# Side-chain requirements of a nanobody against a Peptoniphilus tetraphosphatase

The nanobody studied here covers a surface of helices and an adjoining loop on the symmetrical bis(5'-nucleosyl)-tetraphosphatase of Peptoniphilus. Acidic and basic side chains lie alongside nonpolar ones across this site.

Target sequence: MEDQKNEIISIVGEKRYEHILRVRDVAIDLAKNYNISVEKAEIAAYYHDCAKATTQDKIYELCKKYGLKLSYKMQKAPKIIHAPLGAIIANKKFGIEDKDILNAIKYHTTGRENMSMLEKIIFVSDYIEPNRKFDGIDEIRKLAFENIDIALYKSLNNMIGYLLLKDEYIVSDTIGARNYIMEKYKWENSLKHL

Starting nanobody (VHH) sequence: DVQLVESGGGLVQPGGSLRLSCAASESIVKRYAMAWYRQGPGEQRELVAVISSNGRTYYADSVKGRFTISRDNAKNMVYLLMSNLRPEDTAVYYCNRWAGRPWGQGTQVTVSS

Modelled complex:
């Protein structure tokens, strides 16, 4: 990973690289907390934004280079493109083969139904890393270490609410992720903490 | 339930320095990210500095370059070295695990001419 630093910085810039390191540090702590592979969490976090080039045109160039055809939802919501593109680059350029790691990269912007624990950890780590600032973040940070599903649920609700407020396209994956957790949480917790 | 005891606060002149200490009751300092927070009069508690479990540090913009967080894993201690203090730094300072729940008594820092 250390010898990949210059390659990643050349794509994402130094500011994004510092964000990557902050997400990695949170993901390591969450992996320890939930007793899942720290190594996998570190790798998934390190590469999660590897396709987030500094301009949209550079992201489209990477799409062509790595053979990612833009789906309808990617055309309507271009900000999600770097996640599936990043999984391809992590596999083809950086030799990552673990499917759980690749899926954690692929779905880190949208979520999906029935996310693995690693997928949840990467999504939440990206949302709460120490440089993030938004109302209610300290509660979500606390919940991340108490119950990752509740932290993820609140994160998805905040994201959907923001997209509604801005009248932006909401991909069905994010709605599906939120509703999947809502059904599980409602069943297990009687909704007393929602 | 983790005990956290903050100390080292006091009255200091603008431009002065203080070192805050935090004693944890268990070996959580080694395992998790640790943080300093502060709460000024009539304000909400705010994050000041974080030290990750692997030693990387992060600072609020208002304290960057002036404050240094550190830790001693063997002693279960976390420190905040505060330099070039300003009246705006006046607050009760709290130590906790970065996502921790119970708050200690804190330690009062007052910066006044």
């Amino acid at each position: 990973m250390e010898d990949q630093k210059n390659e990643i910085i050349s794509i994402v810039g130094e500011k994004r690289y510092e964000h990557i390191l902050r997400v990695r540090d949170v993901a390591i702590d969450l992996a320890k907390n939930y007793n899942i592979s720290v190594e996998k969490a570190e790798i998934a976090a390190y590469y999660h934004d590897c396709a987030k080039a500094t301009t949209q045109d550079k992201i489209y160039e990477l799409c062509k280079k790595y053979g990612l055809k833009l789906s309808y939802k990617m055309q309507k919501a271009p900000k999600i493109i770097h996640a599936p593109l990043g999984a391809i680059i992590a596999n083809k350029k950086f030799g990552i083969e673990d499917k759980d790691i690749l899926n954690a990269i692929k779905y880190h912007t949208t979520g999906r139904e029935n996310m693995s624990m690693l997928e949840k950890i990467i999504f939440v780590s990206d949302y709460i890393e120490p440089n993030r600032k938004f109302d209610g973040i300290d509660e979500i940070r606390k919940l991340a270490f108490e119950n990752i599903d509740i932290a993820l649920y609140k994160s998805l609700n905040n994201m959907i609410g923001y997209l509604l407020l801005k009248d932006e396209y909401i991909v069905s994956d994010t709605i599906g992720a939120r509703n999947y957790i809502m059904e599980k949480y409602k069943w297990e917790n009687s909704l007393k903490h929602l | 339930d983790v005990q956290l005891v903050e100390s080292g606060g006091g009255l200091v002149q603008p431009g002065g320095s203080l070192r805050l200490s935090c004693a944890a009751s268990e070996s959580i300092v080694k395992r998790y990210a640790m943080a300093w927070y502060r709460q000024g009069p009539g304000e909400q508690r705010e994050l000041v500095a974080v030290i990750s479990s692997n030693g990387r540090t992060y600072y609020a913009d208002s304290v960057k370059g002036r404050f240094t967080i550190s830790r001693d894993n063997a002693k279960n201690m976390v420190y905040l070295l505060m330099s070039n203090l300003r009246p705006e730094d006046t607050a009760v300072y709290y130590c906790n695990r970065w996502a921790g729940r119970p708050w200690g008594q804190g330690t009062q820092v007052t910066v006044s001419s």

All structures and effects on binding described here come from computational prediction, not from experiment. Residues are numbered sequentially along each chain, without an antibody numbering scheme. Each design mutates the template, the best nanobody so far, and is compared with it.

## 1. Ala99Tyr

Ala99Tyr, in CDR3, ranks lower than the starting template. Alanine rests against the target's Arg141 and Phe145, whereas tyrosine meets only Phe145. The binder's Arg97 and Trp98 also lose contact with Phe145, suggesting that the large ring displaces its neighbours.

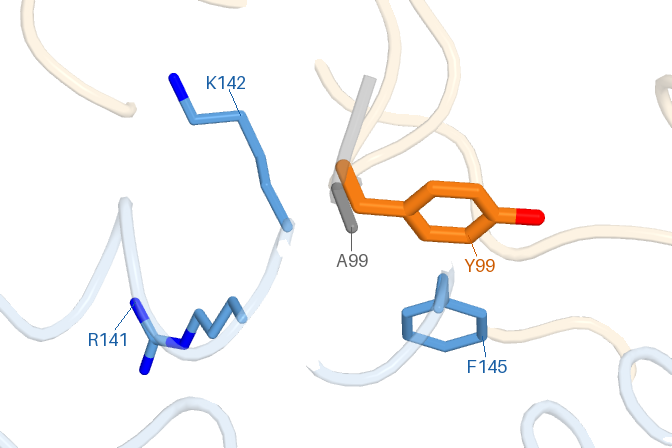
Ala99Tyr, with the old side chain in gray, the new one in orange, and target Arg141, Lys142 and Phe145 in blue. These views use one predicted model apiece and draw its polar contacts as dashes; a bond that most other predictions lack is treated as absent in the text.

## 2. Val50Leu

With Val50Leu, in CDR2, the modelled interaction is essentially unchanged, and valine stays. Leucine sits against target Pro130, which valine only grazes, but the fuller contact brings no evident benefit.

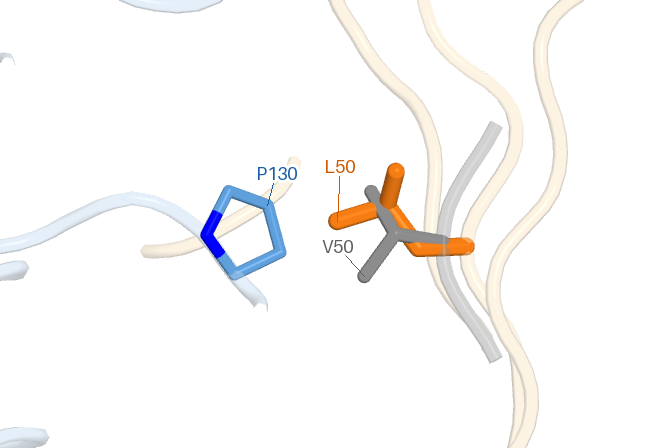
Val50Leu beside target Pro130.

## 3. Ala33Tyr

Ala33Tyr, in CDR1, gives a far poorer predicted binder. The alanine backbone hydrogen-bonds to target Asp29, while the tyrosine design cannot be placed reliably on the target. A backbone this close to the surface may leave no room for a ring.

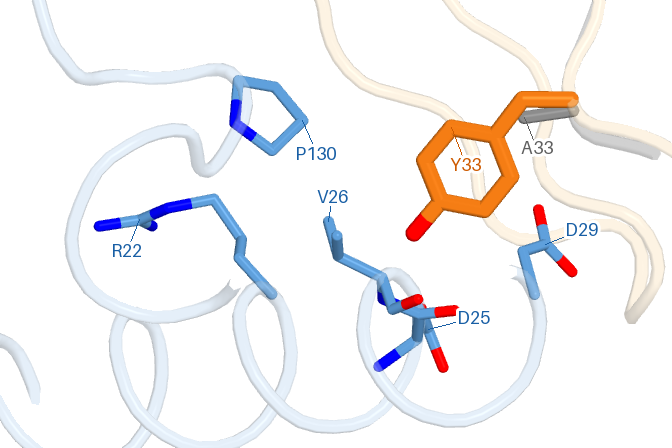
Ala33Tyr with target Arg22, Asp25, Val26, Asp29 and Pro130.

## 4. Ser52Phe

The modelled interaction gets stronger with Ser52Phe, and this design becomes the template. Serine, in CDR2, touches only Asp25 of the target, while phenylalanine also reaches Val26 and Pro130. Covering these nonpolar residues plausibly outweighs what is lost elsewhere: the hydrogen bond from binder Arg31 to the backbone of target Lys32, and the contact of binder Arg97 with target Phe145.

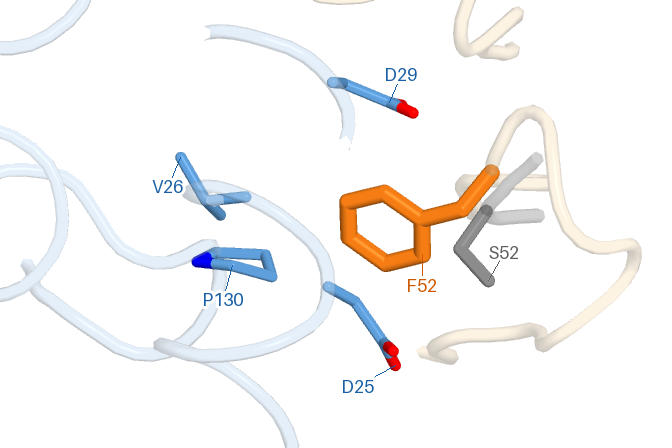
Ser52Phe with target Asp25, Val26, Asp29 and Pro130.

## 5. Arg101Glu

Arg101Glu ranks higher and is carried forward alongside Phe52. Both the old and new CDR3 side chains lie against target Lys142. The likely difference is electrostatic, since a negative charge replaces a positive one beside the lysine.

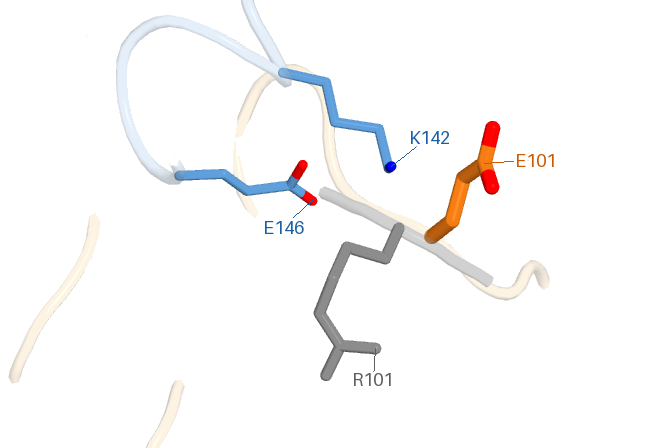
Arg101Glu near target Lys142 and Glu146.

## 6. Tyr58Phe

Tyr58Phe ranks about level with the template and is not adopted. Either ring at this CDR2 position contacts target Arg22, Pro130 and Asn131. Only tyrosine hydrogen-bonds to Asn131, so that bond appears dispensable.

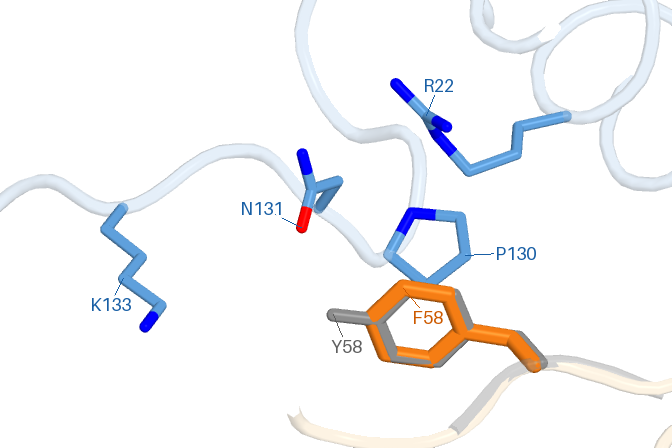
Tyr58Phe with target Arg22, Pro130, Asn131 and Lys133.

## 7. Ser53Pro

Ser53Pro makes the modelled interaction much weaker. This CDR2 serine hydrogen-bonds to target Asp29 and Lys32 through its side chain, and to Asp29 through its backbone. Proline, with neither a hydroxyl nor a backbone amide hydrogen, merely brushes Asp29, and the lost bonds probably explain the decline.

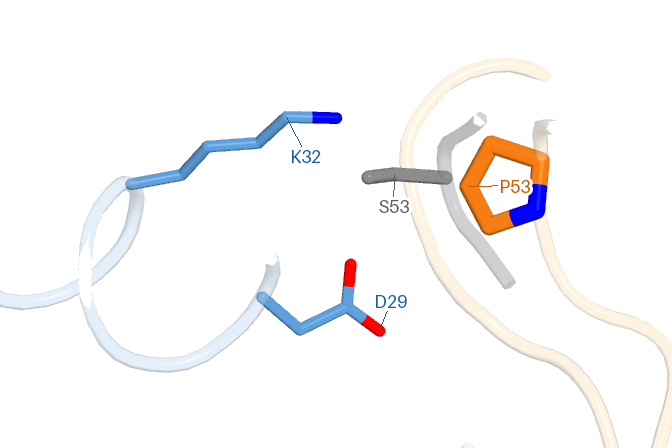
Ser53Pro beside target Asp29 and Lys32.

## 8. Ser53Gly

The Ser53Gly design is a poorer predicted binder, so serine remains. Glycine keeps the backbone bond to target Asp29 but loses the side-chain bonds to Asp29 and Lys32. The penalty is milder than with proline, suggesting that hydroxyl and backbone both contribute.

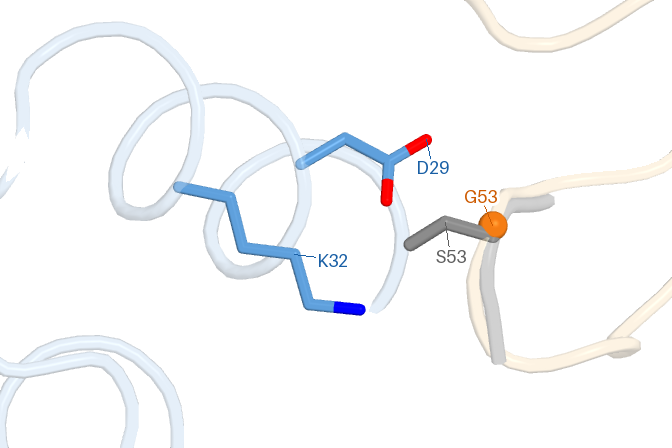
Ser53Gly beside target Asp29 and Lys32.

## 9. Tyr58Leu

Tyr58Leu ranks far lower. Leucine still meets target Arg22 and Pro130 but no longer reaches Asn131. Among other shifts, binder Phe52 loses target Val26, and binder Ser53 loses its backbone bond to target Asp29. Since phenylalanine is tolerated here, a flat ring may help seat the whole of CDR2.

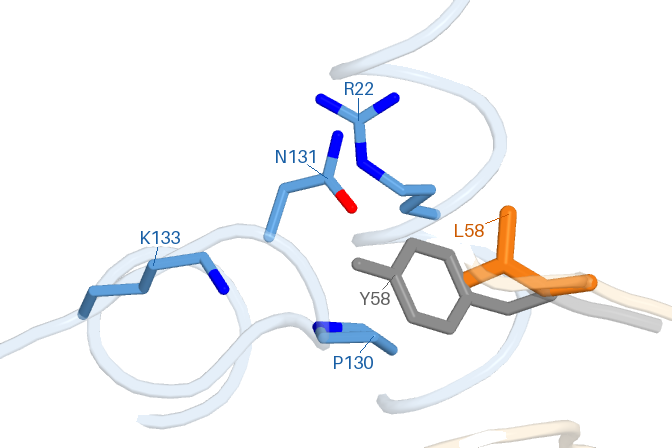
Tyr58Leu with target Arg22, Pro130, Asn131 and Lys133.

## 10. Ala99His

With Ala99His, the modelled interaction gets weaker. Histidine touches target Arg141 and Lys142, just as alanine does in this template, while binder Arg56 loses contact with target Arg24. These contacts offer no clear explanation, although the tyrosine result also hints at limited space.

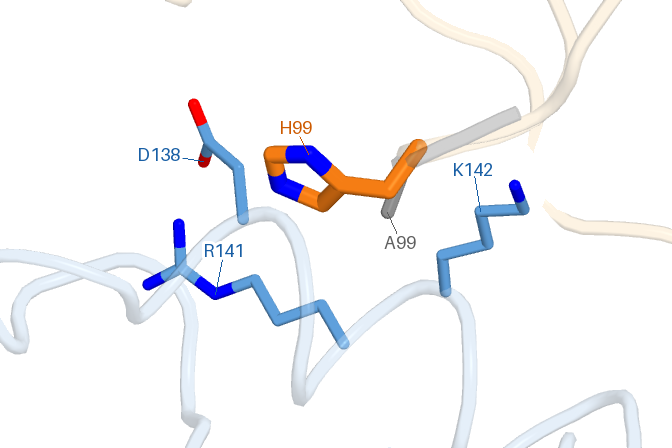
Ala99His near target Asp138, Arg141 and Lys142.

## 11. Phe52Gly

Phe52Gly yields a poorer predicted binder. Removing the ring abolishes its contacts with target Asp25, Val26 and Pro130, and binder Ser53 loses its bonds to target Asp29. Binder Arg31 gains hydrogen bonds to target Lys32, apparently too little to compensate.

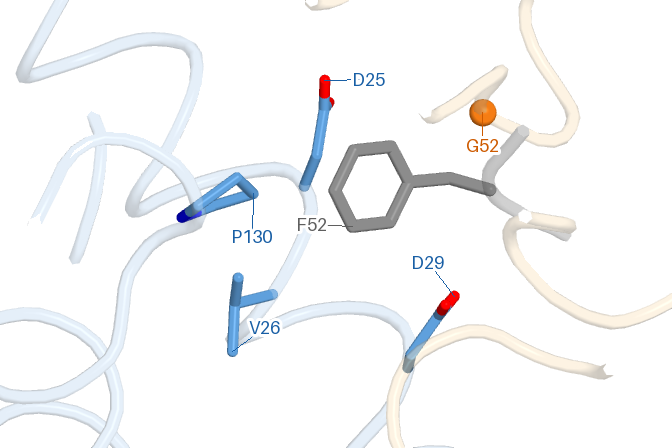
Phe52Gly with target Asp25, Val26, Asp29 and Pro130.

## 12. Arg56Lys

Arg56Lys, in CDR2, leaves the ranking about the same and is not kept. Arginine forms a salt bridge with target Asp25 but also lies against the positively charged target Arg24. Lysine touches Asp25 without the bridge and keeps a positive charge near Arg24, so the bridge seems to offer little net benefit.

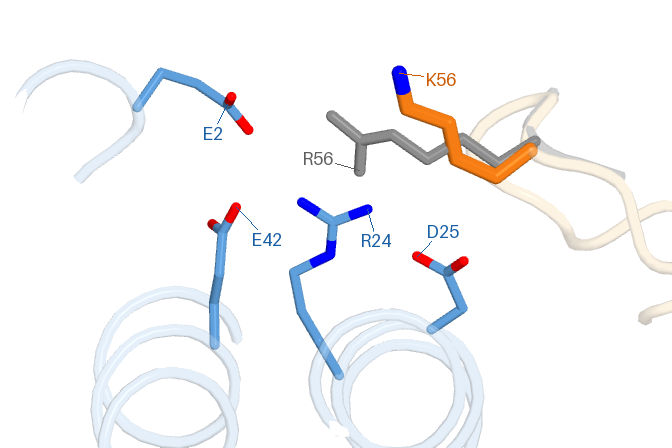
Arg56Lys near target Arg24 and Asp25.

## 13. Trp98Arg

The modelled interaction becomes far weaker with Trp98Arg. This CDR3 tryptophan nestles among target Val26, Ile128, Glu129, Pro130, Arg141 and Phe145, whereas no dependable arrangement of the complex emerges with arginine. A flexible, charged side chain is probably a poor substitute for a broad ring in this largely nonpolar patch.

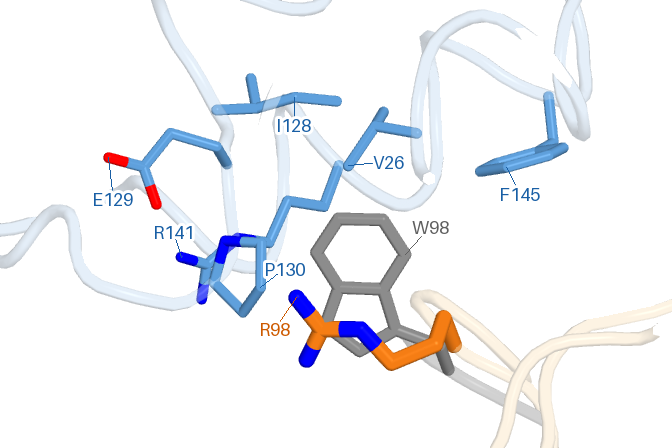
Trp98Arg overlaid on the template's pose, among target Val26, Ile128, Glu129, Pro130, Arg141 and Phe145.

## 14. Tyr58Arg

Tyr58Arg is a much poorer predicted binder. Arginine gains salt bridges to target Glu18 and Asp25 and still touches Arg22, but it leaves Pro130 and Asn131 and approaches the like charge of Arg24. Binder Trp98 and Glu101 also lose target Phe145 and Lys142, respectively. New ion pairs apparently cannot replace the fit of a ring against the target loop.

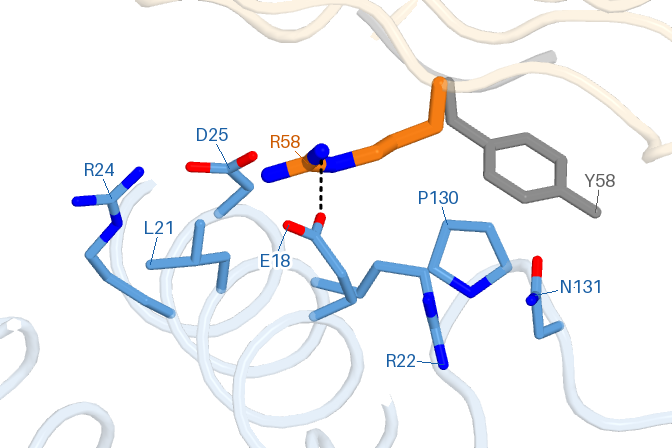
Tyr58Arg with target Glu18, Arg22, Arg24, Asp25, Pro130 and Asn131.

## 15. Ala33Lys

Ala33Lys ranks far below the template. Alanine now makes only glancing contact with target Asp29, yet lysine leaves the nanobody's placement uncertain. An acidic neighbour might seem to invite a positive charge, but size probably matters more here.

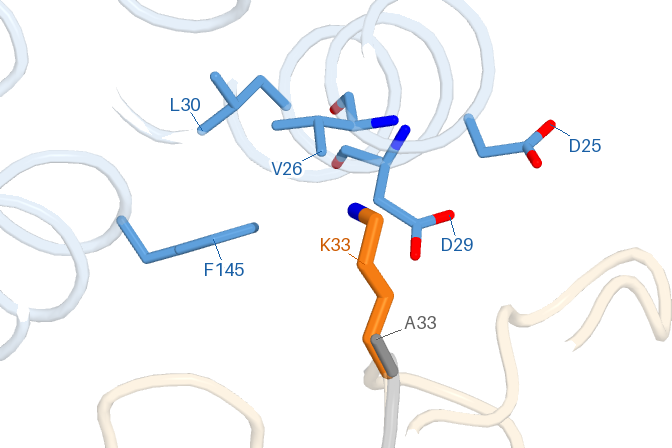
Ala33Lys overlaid on the template's pose, near target Asp25, Val26, Asp29, Leu30 and Phe145.

## 16. Val29Ser

Val29Ser has little effect on predicted binding, and the template keeps valine. Neither residue at this CDR1 position makes lasting contact with the target, which fits the neutral result.

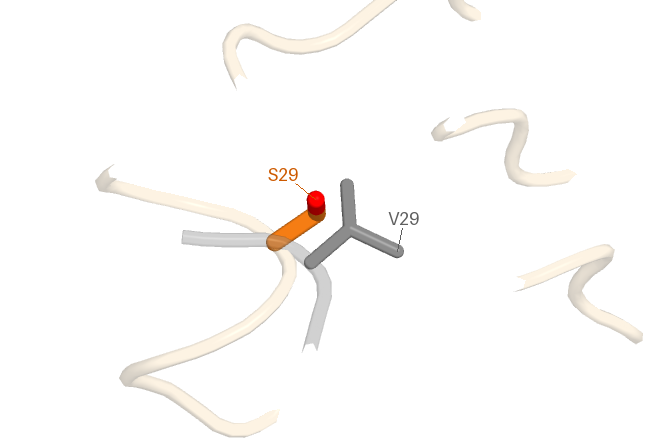
Val29Ser, with no target residue close enough to draw.

## 17. Ala33Arg

Ala33Arg greatly weakens the modelled interaction. Alanine's light touch on target Asp29 gives way to a complex that cannot be predicted with confidence. As with tyrosine and lysine, crowding is a reasonable inference, though there are no reliable new contacts to confirm it.

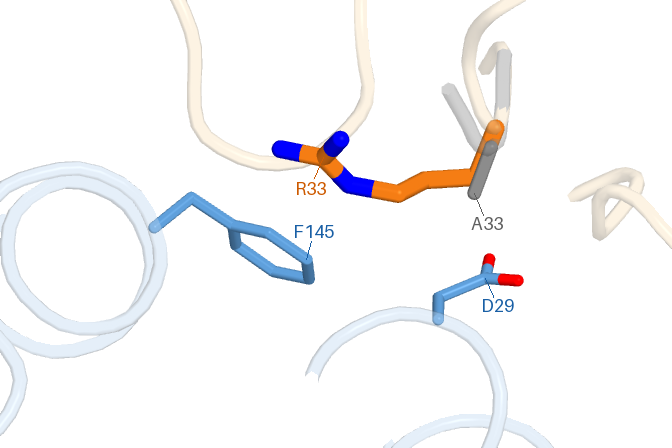
Ala33Arg near target Asp29 and Phe145.

## 18. Arg56Gly

Arg56Gly produces a better predicted binder and is retained. Glycine gives up the salt bridge with target Asp25, which it scarcely reaches, but also removes the positive charge beside target Arg24. Relief of that repulsion would explain why glycine helps while lysine does not, although added backbone flexibility could also contribute.

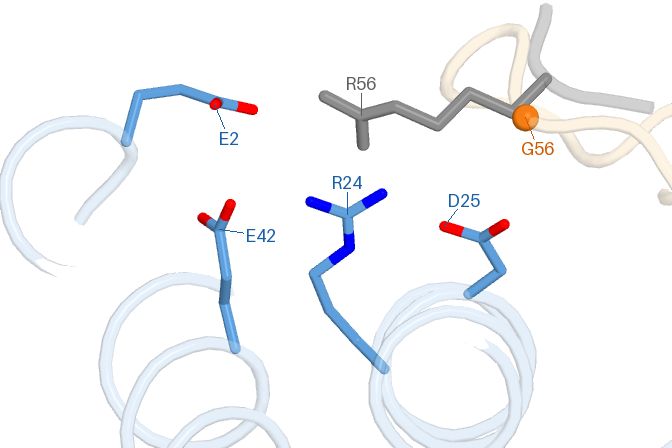
Arg56Gly near target Arg24 and Asp25.

## The resulting design and the target's preferences

The best design, Ser52Phe/Arg56Gly/Arg101Glu, ranks far higher than the starting nanobody, and its interface is predicted with confidence.

Final sequence: DVQLVESGGGLVQPGGSLRLSCAASESIVKRYAMAWYRQGPGEQRELVAVIFSNGGTYYADSVKGRFTISRDNAKNMVYLLMSNLRPEDTAVYYCNRWAGEPWGQGTQVTVSS

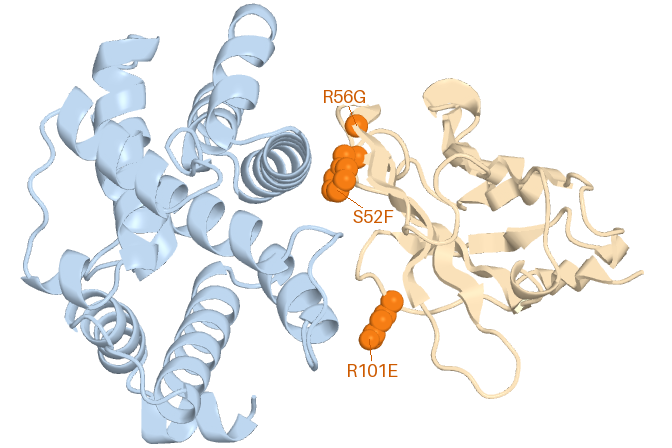
The whole final complex, with the target in pale blue, the binder in pale orange and Ser52Phe/Arg56Gly/Arg101Glu as orange spheres.

The predictions favor aromatic side chains gathered around target Pro130, which the binder's framework Leu47 also touches. Binder Trp98 spans the patch that includes target Val26, Ile128 and Phe145, while binder Phe52 covers target Asp25 and Val26. Either tyrosine or phenylalanine at binder position 58 fits against target Arg22 and Asn131.

Around these rings, the favored design keeps Ser53 for hydrogen bonds to target Asp29 and Lys32, and its Asn54, never varied, bonds to target Asp25. Near the target's basic residues, the predictions prefer glutamate at binder position 101, which forms a salt bridge with target Lys142 in the final model, and glycine over a positive side chain at position 56.

Alanine is preferred to every larger residue tried at binder positions 33 and 99. The predictions also argue against proline or glycine at 53, and against trading away the rings at 52, 58 or 98, even when a replacement offers new salt bridges.